The binder covers a largely hydrophobic stretch of β-strands, and the loops beside them, on a site-specific DNA-methyltransferase (adenine-specific) from Pseudomonadota. It is an 86-residue minibinder that lays one strand along the edge of a target strand and rests two helices against the neighboring surface. All structures here are computed, so every effect on binding is a prediction rather than a measurement.

Target sequence: MTKTASARLVLQDVVFVRNKLETEVGHIEWRLYWILAVVFLRSVGHVLDKVDGSNDLDLKKEANALFKSWQIGNEHEIFRSFIDCERNSILKEYESDMSEGPVPVLINLKNKAGCDVIQQVLIEENIYRPMTSGVYEGEDGRTLIDEAISWWESQLDKLDRVDAGQPG

Starting binder: SSAAEEEAEAEETLALLSPESLEKVEAAFEMVEERLDEIFRHGAKREPINVTLEVEGPGGEPLSEEKLREIAEAMAVLLIARLRRR

Predicted complex (target, then binder):
Amino acid sequence: MTKTASARLVLQDVVFVRNKLETEVGHIEWRLYWILAVVFLRSVGHVLDKVDGSNDLDLKKEANALFKSWQIGNEHEIFRSFIDCERNSILKEYESDMSEGPVPVLINLKNKAGCDVIQQVLIEENIYRPMTSGVYEGEDGRTLIDEAISWWESQLDKLDRVDAGQPG
Amino acid sequence: SSAAEEEAEAEETLALLSPESLEKVEAAFEMVEERLDEIFRHGAKREPINVTLEVEGPGGEPLSEEKLREIAEAMAVLLIARLRRR
């Protein structure tokens, strides 16, 4: 079994919530799933430390060494600039210009004979949700969640492999 | 998946357009994406975005109302697909 089982359970909850962000759940529910995703992404580390690490001192020491290593290096930017910024991500969802709903795009096509048609498409966060500031400005927040999931999987794999890495 | 099939069908539907009309459609996608970026990325007011294009079939033939509607629906599908890839 894995030494990081409780942390991985939290990460499974991130995957569940990430899948909800692709659905047409409405503005309020979308915001709530987004908040859950960023909170759970940060909580993986807390659960690793306080739950998985509570009964495994060697794991706790190795996790602390990993936590310290995340302060530098391009490969850990997702932690510093996204995962560890969950409070800012939550605050931005409640900034002044709170959206009242989707943005309509009205497509009016005409022919030379004067016939025209109008098609509406409604754009909201389940379709397009770019980050508004910071290192990842312009990138879709759902893509960042995917990167964060992969990054956590890599870090948890390292911790699960520590005992298997060295022969005798 | 049905999303990938829907996108492929929408791209085939755009073949009903002349090359010149297809260039207008592409420019319209770019303008809409830029406007959506101002709204969703930069906090601009969430006003409707209007696209108006006069289009024709190959050789300049007028498109029937039915074909115009098929093309407009295809454009909606393709806009969503482009946004989701960003």
């Amino acid at each position: 079994m894995t030494k990081t089982a409780s942390a991985r359970l939290v990460l499974q909850d991130v995957v569940f919530v990430r899948n909800k962000l692709e659905t047409e759940v409405g503005h309020i529910e979308w915001r709530l799933y987004w908040i859950l995703a960023v909170v759970f992404l940060r909580s993986v580390g807390h659960v690793l430390d306080k739950v998985d690490g509570s009964n495994d001192l060697d794991l706790k020491k190795e996790a602390n060494a990993l936590f310290k290593s995340w302060q530098i290096g391009n490969e850990h930017e997702i932690f510093r600039s996204f995962i560890d910024c969950e409070r800012n991500s939550i605050l931005k969802e409640y900034e002044s210009d709170m959206s009242e709903g989707p943005v309509p795009v009205l497509i009016n096509l005409k022919n030379k004979a004067g016939c025209d048609v109008i098609q509406q498409v409604l754009i909201e966060e389940n379709i397009y949700r770019p980050m508004t500031s910071g290192v990842y400005e312009g990138e879709d927040g759902r893509t960042l969640i995917d990167e964060a999931i992969s990054w956590w999987e890599s870090q948890l794999d390292k911790l699960d492999r520590v005992d298997a890495g060295q022969p005798g | 998946s049905s999303a990938a099939e829907e996108e492929a069908e929408a791209e085939e539907t755009l073949a009903l357009l002349s090359p010149e009309s297809l260039e207008k459609v592409e420019a319209a996608f770019e303008m809409v994406e830029e406007r959506l970026d101002e709204i969703f990325r930069h906090g601009a007011k969430r006003e409707p975005i209007n696209v108006t294009l006069e289009v024709e079939g190959p050789g300049g033939e007028p498109l029937s109302e039915e074909k115009l509607r098929e093309i407009a629906e295809a454009m909606a599908v393709l806009l969503i697909a482009r946004l989701r890839r960003r």

Below, residues numbered up to 86 belong to the binder, and higher numbers belong to the target. Each design makes one mutation in the parent sequence, meaning the best binder so far.

In the binder's third helix, I80 lies against V121 and I127. What does I80W do? Predicted affinity is lower. Tryptophan keeps both partners and reaches E124, but F40, R41 and R46 each lose a contact. The bulky ring may be nudging the binder out of its fit.

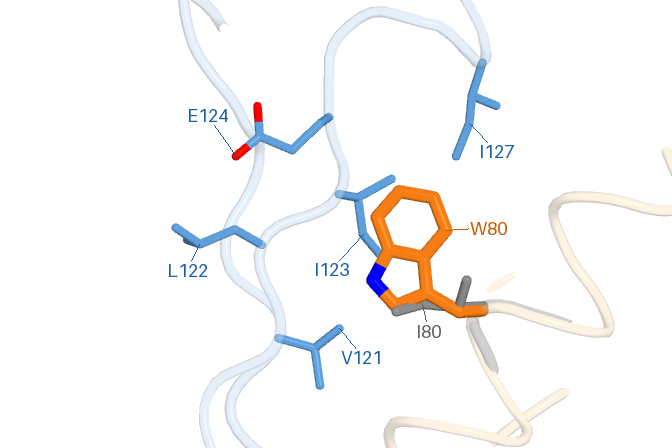
I80W near target V121, E124 and I127, with the old binder laid onto the new pose, the old side chain gray, the new one orange and target residues blue. Throughout, dashed lines are the polar contacts of just the one model drawn; only those that persist from model to model count as bonds in the text.

F40, in the second helix, spreads across V103, I123, E124, E125, Y128 and P130. How does F40I fare? Predicted affinity is about the same. Isoleucine touches only Y128 and P130, which suggests that covering this pair supplies much of what the position offers. The parent sequence keeps F40.

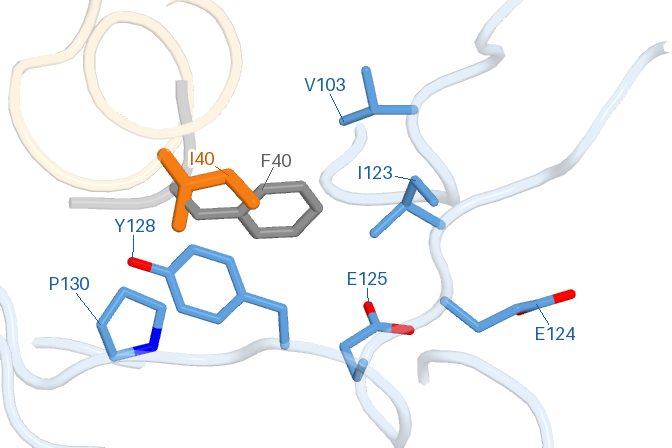
F40I with target V103, I123, Y128 and P130.

What if the same phenylalanine gives way to a polar residue, in F40N? This design has lower predicted affinity. Asparagine merely grazes Y128, R129, P130 and T132, and neighboring R41 loses its packing on P130, E137 and G138. A small amide is probably a poor cover for tyrosine and proline rings.

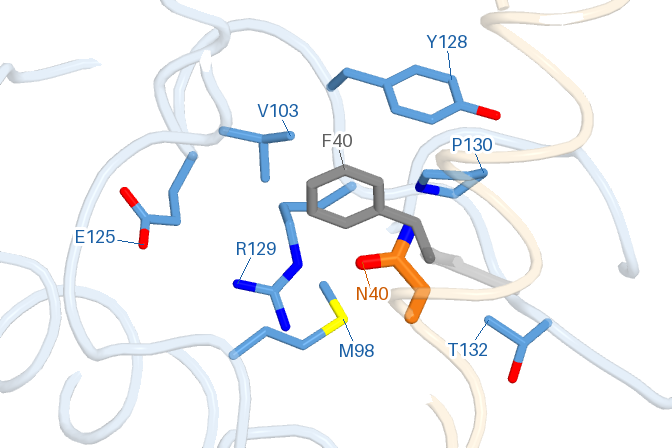
F40N with target Y128, R129, P130 and T132.

E65, early in the third helix, touches C115. What follows from E65F? Predicted affinity hardly moves, and E65 stays. The ring contacts both C115 and V117, but R69 loses V117, so one contact may simply replace another.

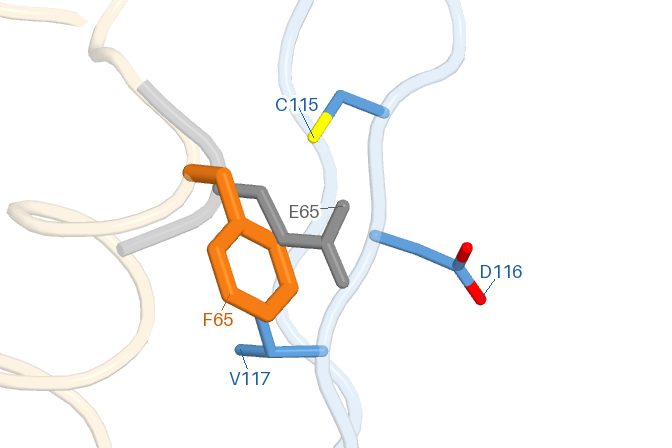
E65F with target C115, D116 and V117.

A15, in the first helix, has no lasting contact with the target. Does A15R change anything? Predicted affinity is essentially unchanged. Arginine finds no steady partner either, as expected away from the interface, and the mutation is not kept.

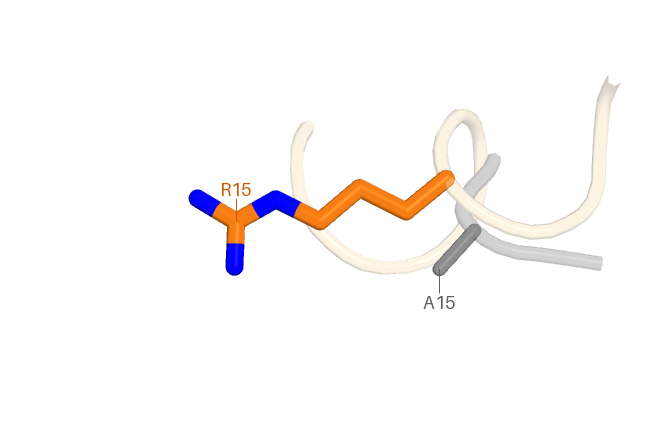
A15R, with no target residue near enough to be drawn.

V55, in the binder's strand, makes a backbone hydrogen bond with K110. What is the effect of V55A? The result is lower predicted affinity. The bond survives and alanine touches L109, while contacts shift elsewhere, with F40 leaving I123 and E124. Alanine favors strands less than β-branched valine does, so it may support the pairing less well.

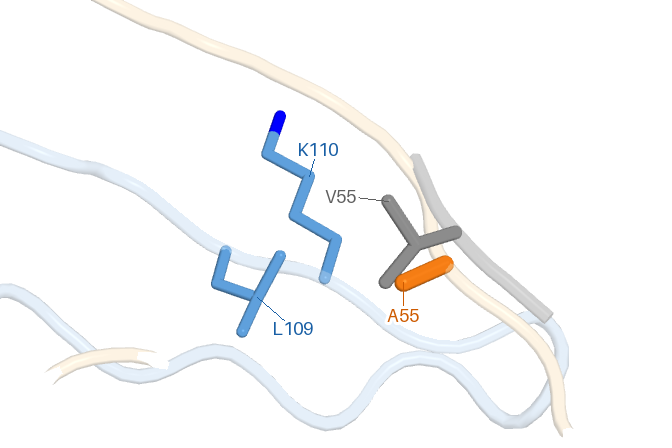
V55A with target L109 and K110.

R41, in the second helix, rests on P130, E137 and G138 and forms a salt bridge with E137. How does R41F compare? Predicted affinity is higher, and F41 enters the parent sequence. Phenylalanine gives up the salt bridge but keeps all those packing partners and adds T132. F40 also shifts from V103 toward R129 and T132, and D37 loses a hydrogen bond to Y128. A flat, nonpolar ring seems to suit this loop surface better than a flexible, charged chain.

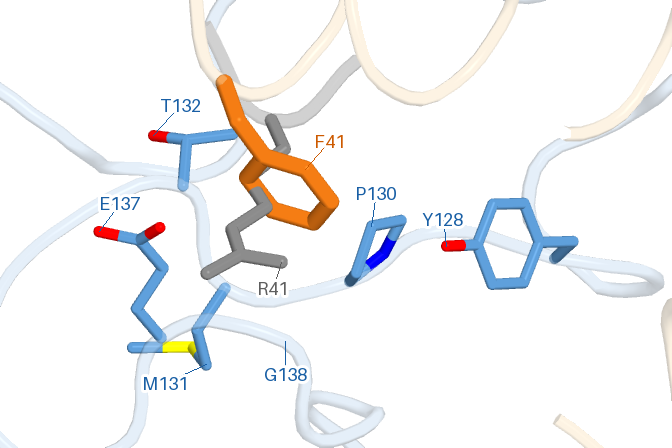
R41F with target P130, T132, E137 and G138.

D37, on the same helix, now only brushes Y128. What comes of removing its charge with D37N? Predicted affinity falls. Asparagine brushes Y128 just as lightly, so the local contact does not explain the result. Elsewhere, F40 loses T132, R46 loses E100, and R86 loses a hydrogen bond to Y128.

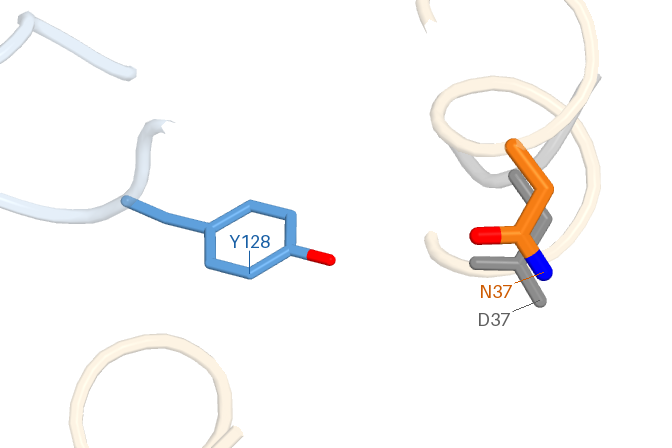
D37N with target Y128.

I39, also in the second helix, sits against V103. Where does I39T lead? It gives lower predicted affinity. Threonine has no stable target contact, and L36 and F40 lose their hold on Y128 and T132, respectively. The shorter, more polar side chain probably leaves a gap beside the target's valine.

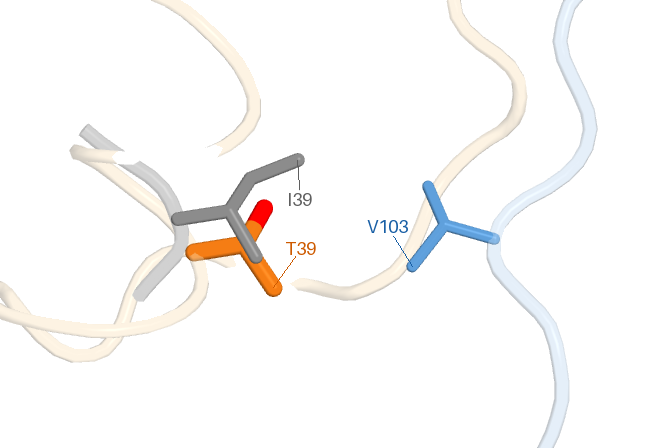
I39T with target V103.

With F41 beside it, F40 contacts Y128, R129, P130 and T132. What happens with F40V? Predicted affinity is lower than for the parent sequence. Valine retains only Y128 and P130, the same pair that isoleucine covered without penalty. It may be too small to cover them well, although isoleucine was tried beside R41, which makes the comparison imperfect.

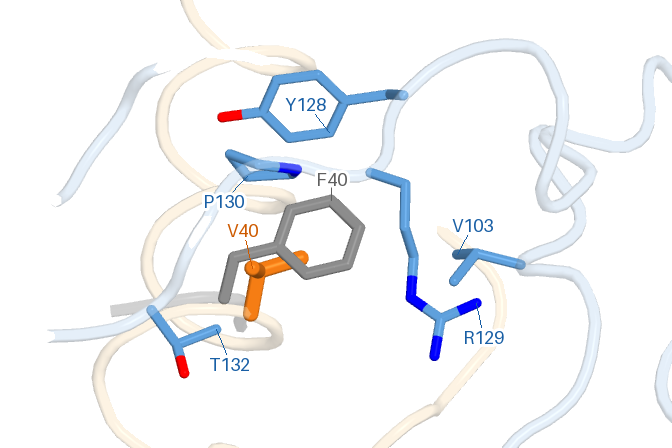
F40V with target Y128, R129, P130 and T132.

E56, in the loop after the binder's strand, is only just in reach of K112. What does E56W bring? Predicted affinity rises, and W56 joins F41 in the parent sequence. Tryptophan settles against K112, while P62 gains contact with N111 and A76 with V121. An indole can lie along a lysine's hydrocarbon chain and attract its charge, which may be worth more than a loose pairing with glutamate.

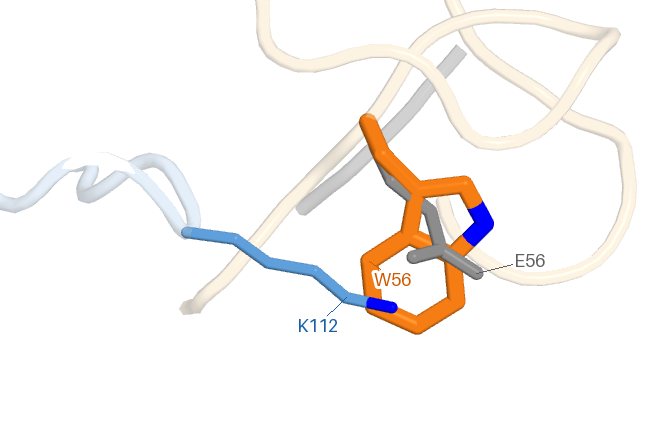
E56W with target K112.

F41 covers P130, T132, E137 and G138. What does an added hydroxyl do, in F41Y? Predicted affinity goes down. Tyrosine touches the same residues, so the contact pattern offers no explanation. One possibility is that the hydroxyl is partly shielded from water without finding a hydrogen-bond partner.

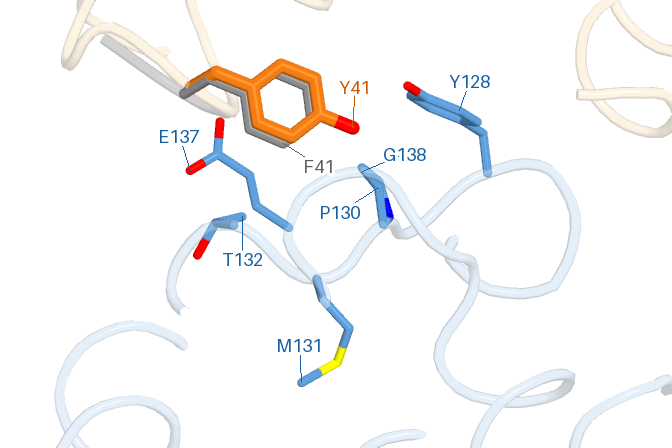
F41Y with target P130, T132, E137 and G138.

P48, just before the binder's strand, leans on P104. How does P48H turn out? The design comes back with lower predicted affinity. Histidine still meets P104, while V51 gains I107 and L36 loses Y128. Proline's rigidity may help set up the start of the strand in a way histidine cannot.

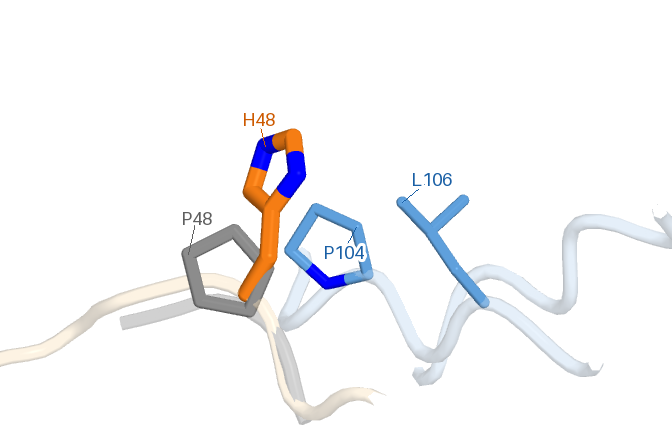
P48H with target P104 and L106.

L36, in the second helix, spans V103 and Y128. What is the consequence of L36S? Predicted affinity is much lower. Serine makes only glancing contact with I123 and Y128, and F40 leaves T132 for V103 and I123. Losing the leucine likely opens a hydrophobic gap that its neighbors cannot adequately fill.

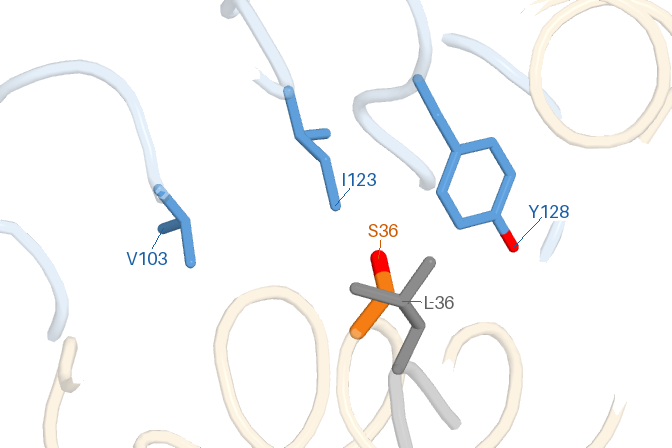
L36S with target V103, I123 and Y128.

E65 still touches C115. What about an aliphatic replacement, E65L? Here predicted affinity is lower. Leucine contacts V117 but lets go of C115. Both glutamate and the tolerated phenylalanine reach C115, so that contact may matter more than hydrophobicity alone.

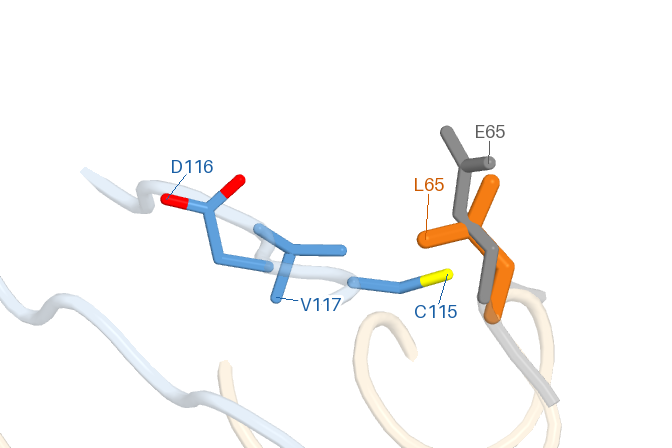
E65L with target C115, D116 and V117.

E54, in the binder's strand, lies alongside K112. How does the design respond to E54H? Predicted affinity declines. Histidine contacts K110 instead, and the contacts of T52 with N108, L68 with K110 and L36 with Y128 disappear. A negative charge plausibly suits these nearby lysines, even though no salt bridge is modeled.

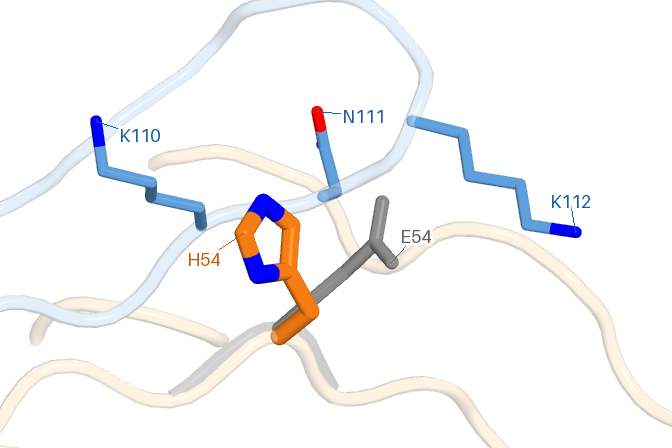
E54H with target K110, N111 and K112.

F41 remains over P130, T132, E137 and G138. What does a different ring do, in F41H? Predicted affinity drops sharply. Histidine keeps only E137. Together with the arginine and tyrosine results, this suggests that the patch prefers a ring that is both broad and nonpolar.

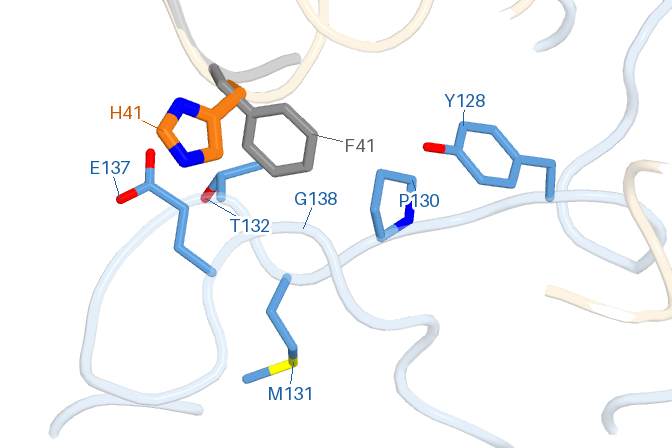
F41H with target P130, T132, E137 and G138.

The best design overall carries R41F and E56W. Its predicted affinity is higher than that of the starting binder, and its interface is modeled with confidence.

Final binder: SSAAEEEAEAEETLALLSPESLEKVEAAFEMVEERLDEIFFHGAKREPINVTLEVWGPGGEPLSEEKLREIAEAMAVLLIARLRRR

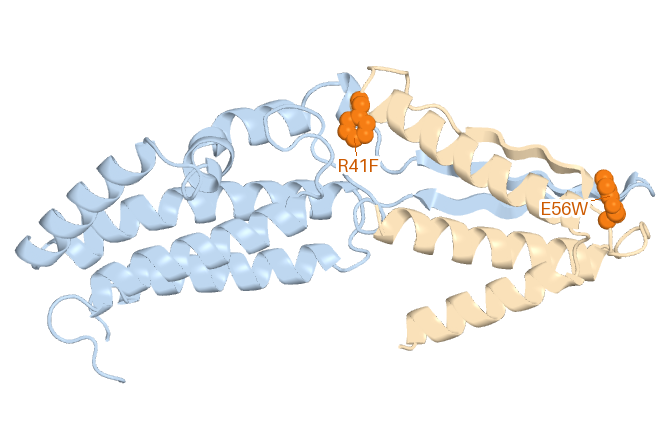
The final complex, with the target pale blue, the binder pale orange and the side chains changed by R41F and E56W as orange spheres.

The predictions favor a binder that pairs its backbone with the target from P104 to K110, through I49, V51, L53 and V55. Around that strand, they prefer valine to alanine at 55, proline to histidine at 48, and glutamate to histidine at 54. Just beyond it, tryptophan at 56 suits K112.

On the second helix, the predictions favor hydrophobic side chains: leucine at 36 against V103 and Y128, isoleucine at 39, phenylalanine or perhaps isoleucine at 40 over Y128 and P130, and phenylalanine at 41 over P130, T132, E137 and G138. Aspartate at 37 is preferred to asparagine, for unclear reasons. The third helix covers the target's strands with L68, I71, A72, M75, A76, L79, I80 and L83, though only I80 among these is tested. At 65, the better options are side chains that reach C115.

The largest predicted losses come from serine at 36 and histidine at 41. The models also argue against shrinking 39 or 40 to threonine, asparagine or valine as tried here, and against tyrosine at 41, leucine at 65 and tryptophan at 80.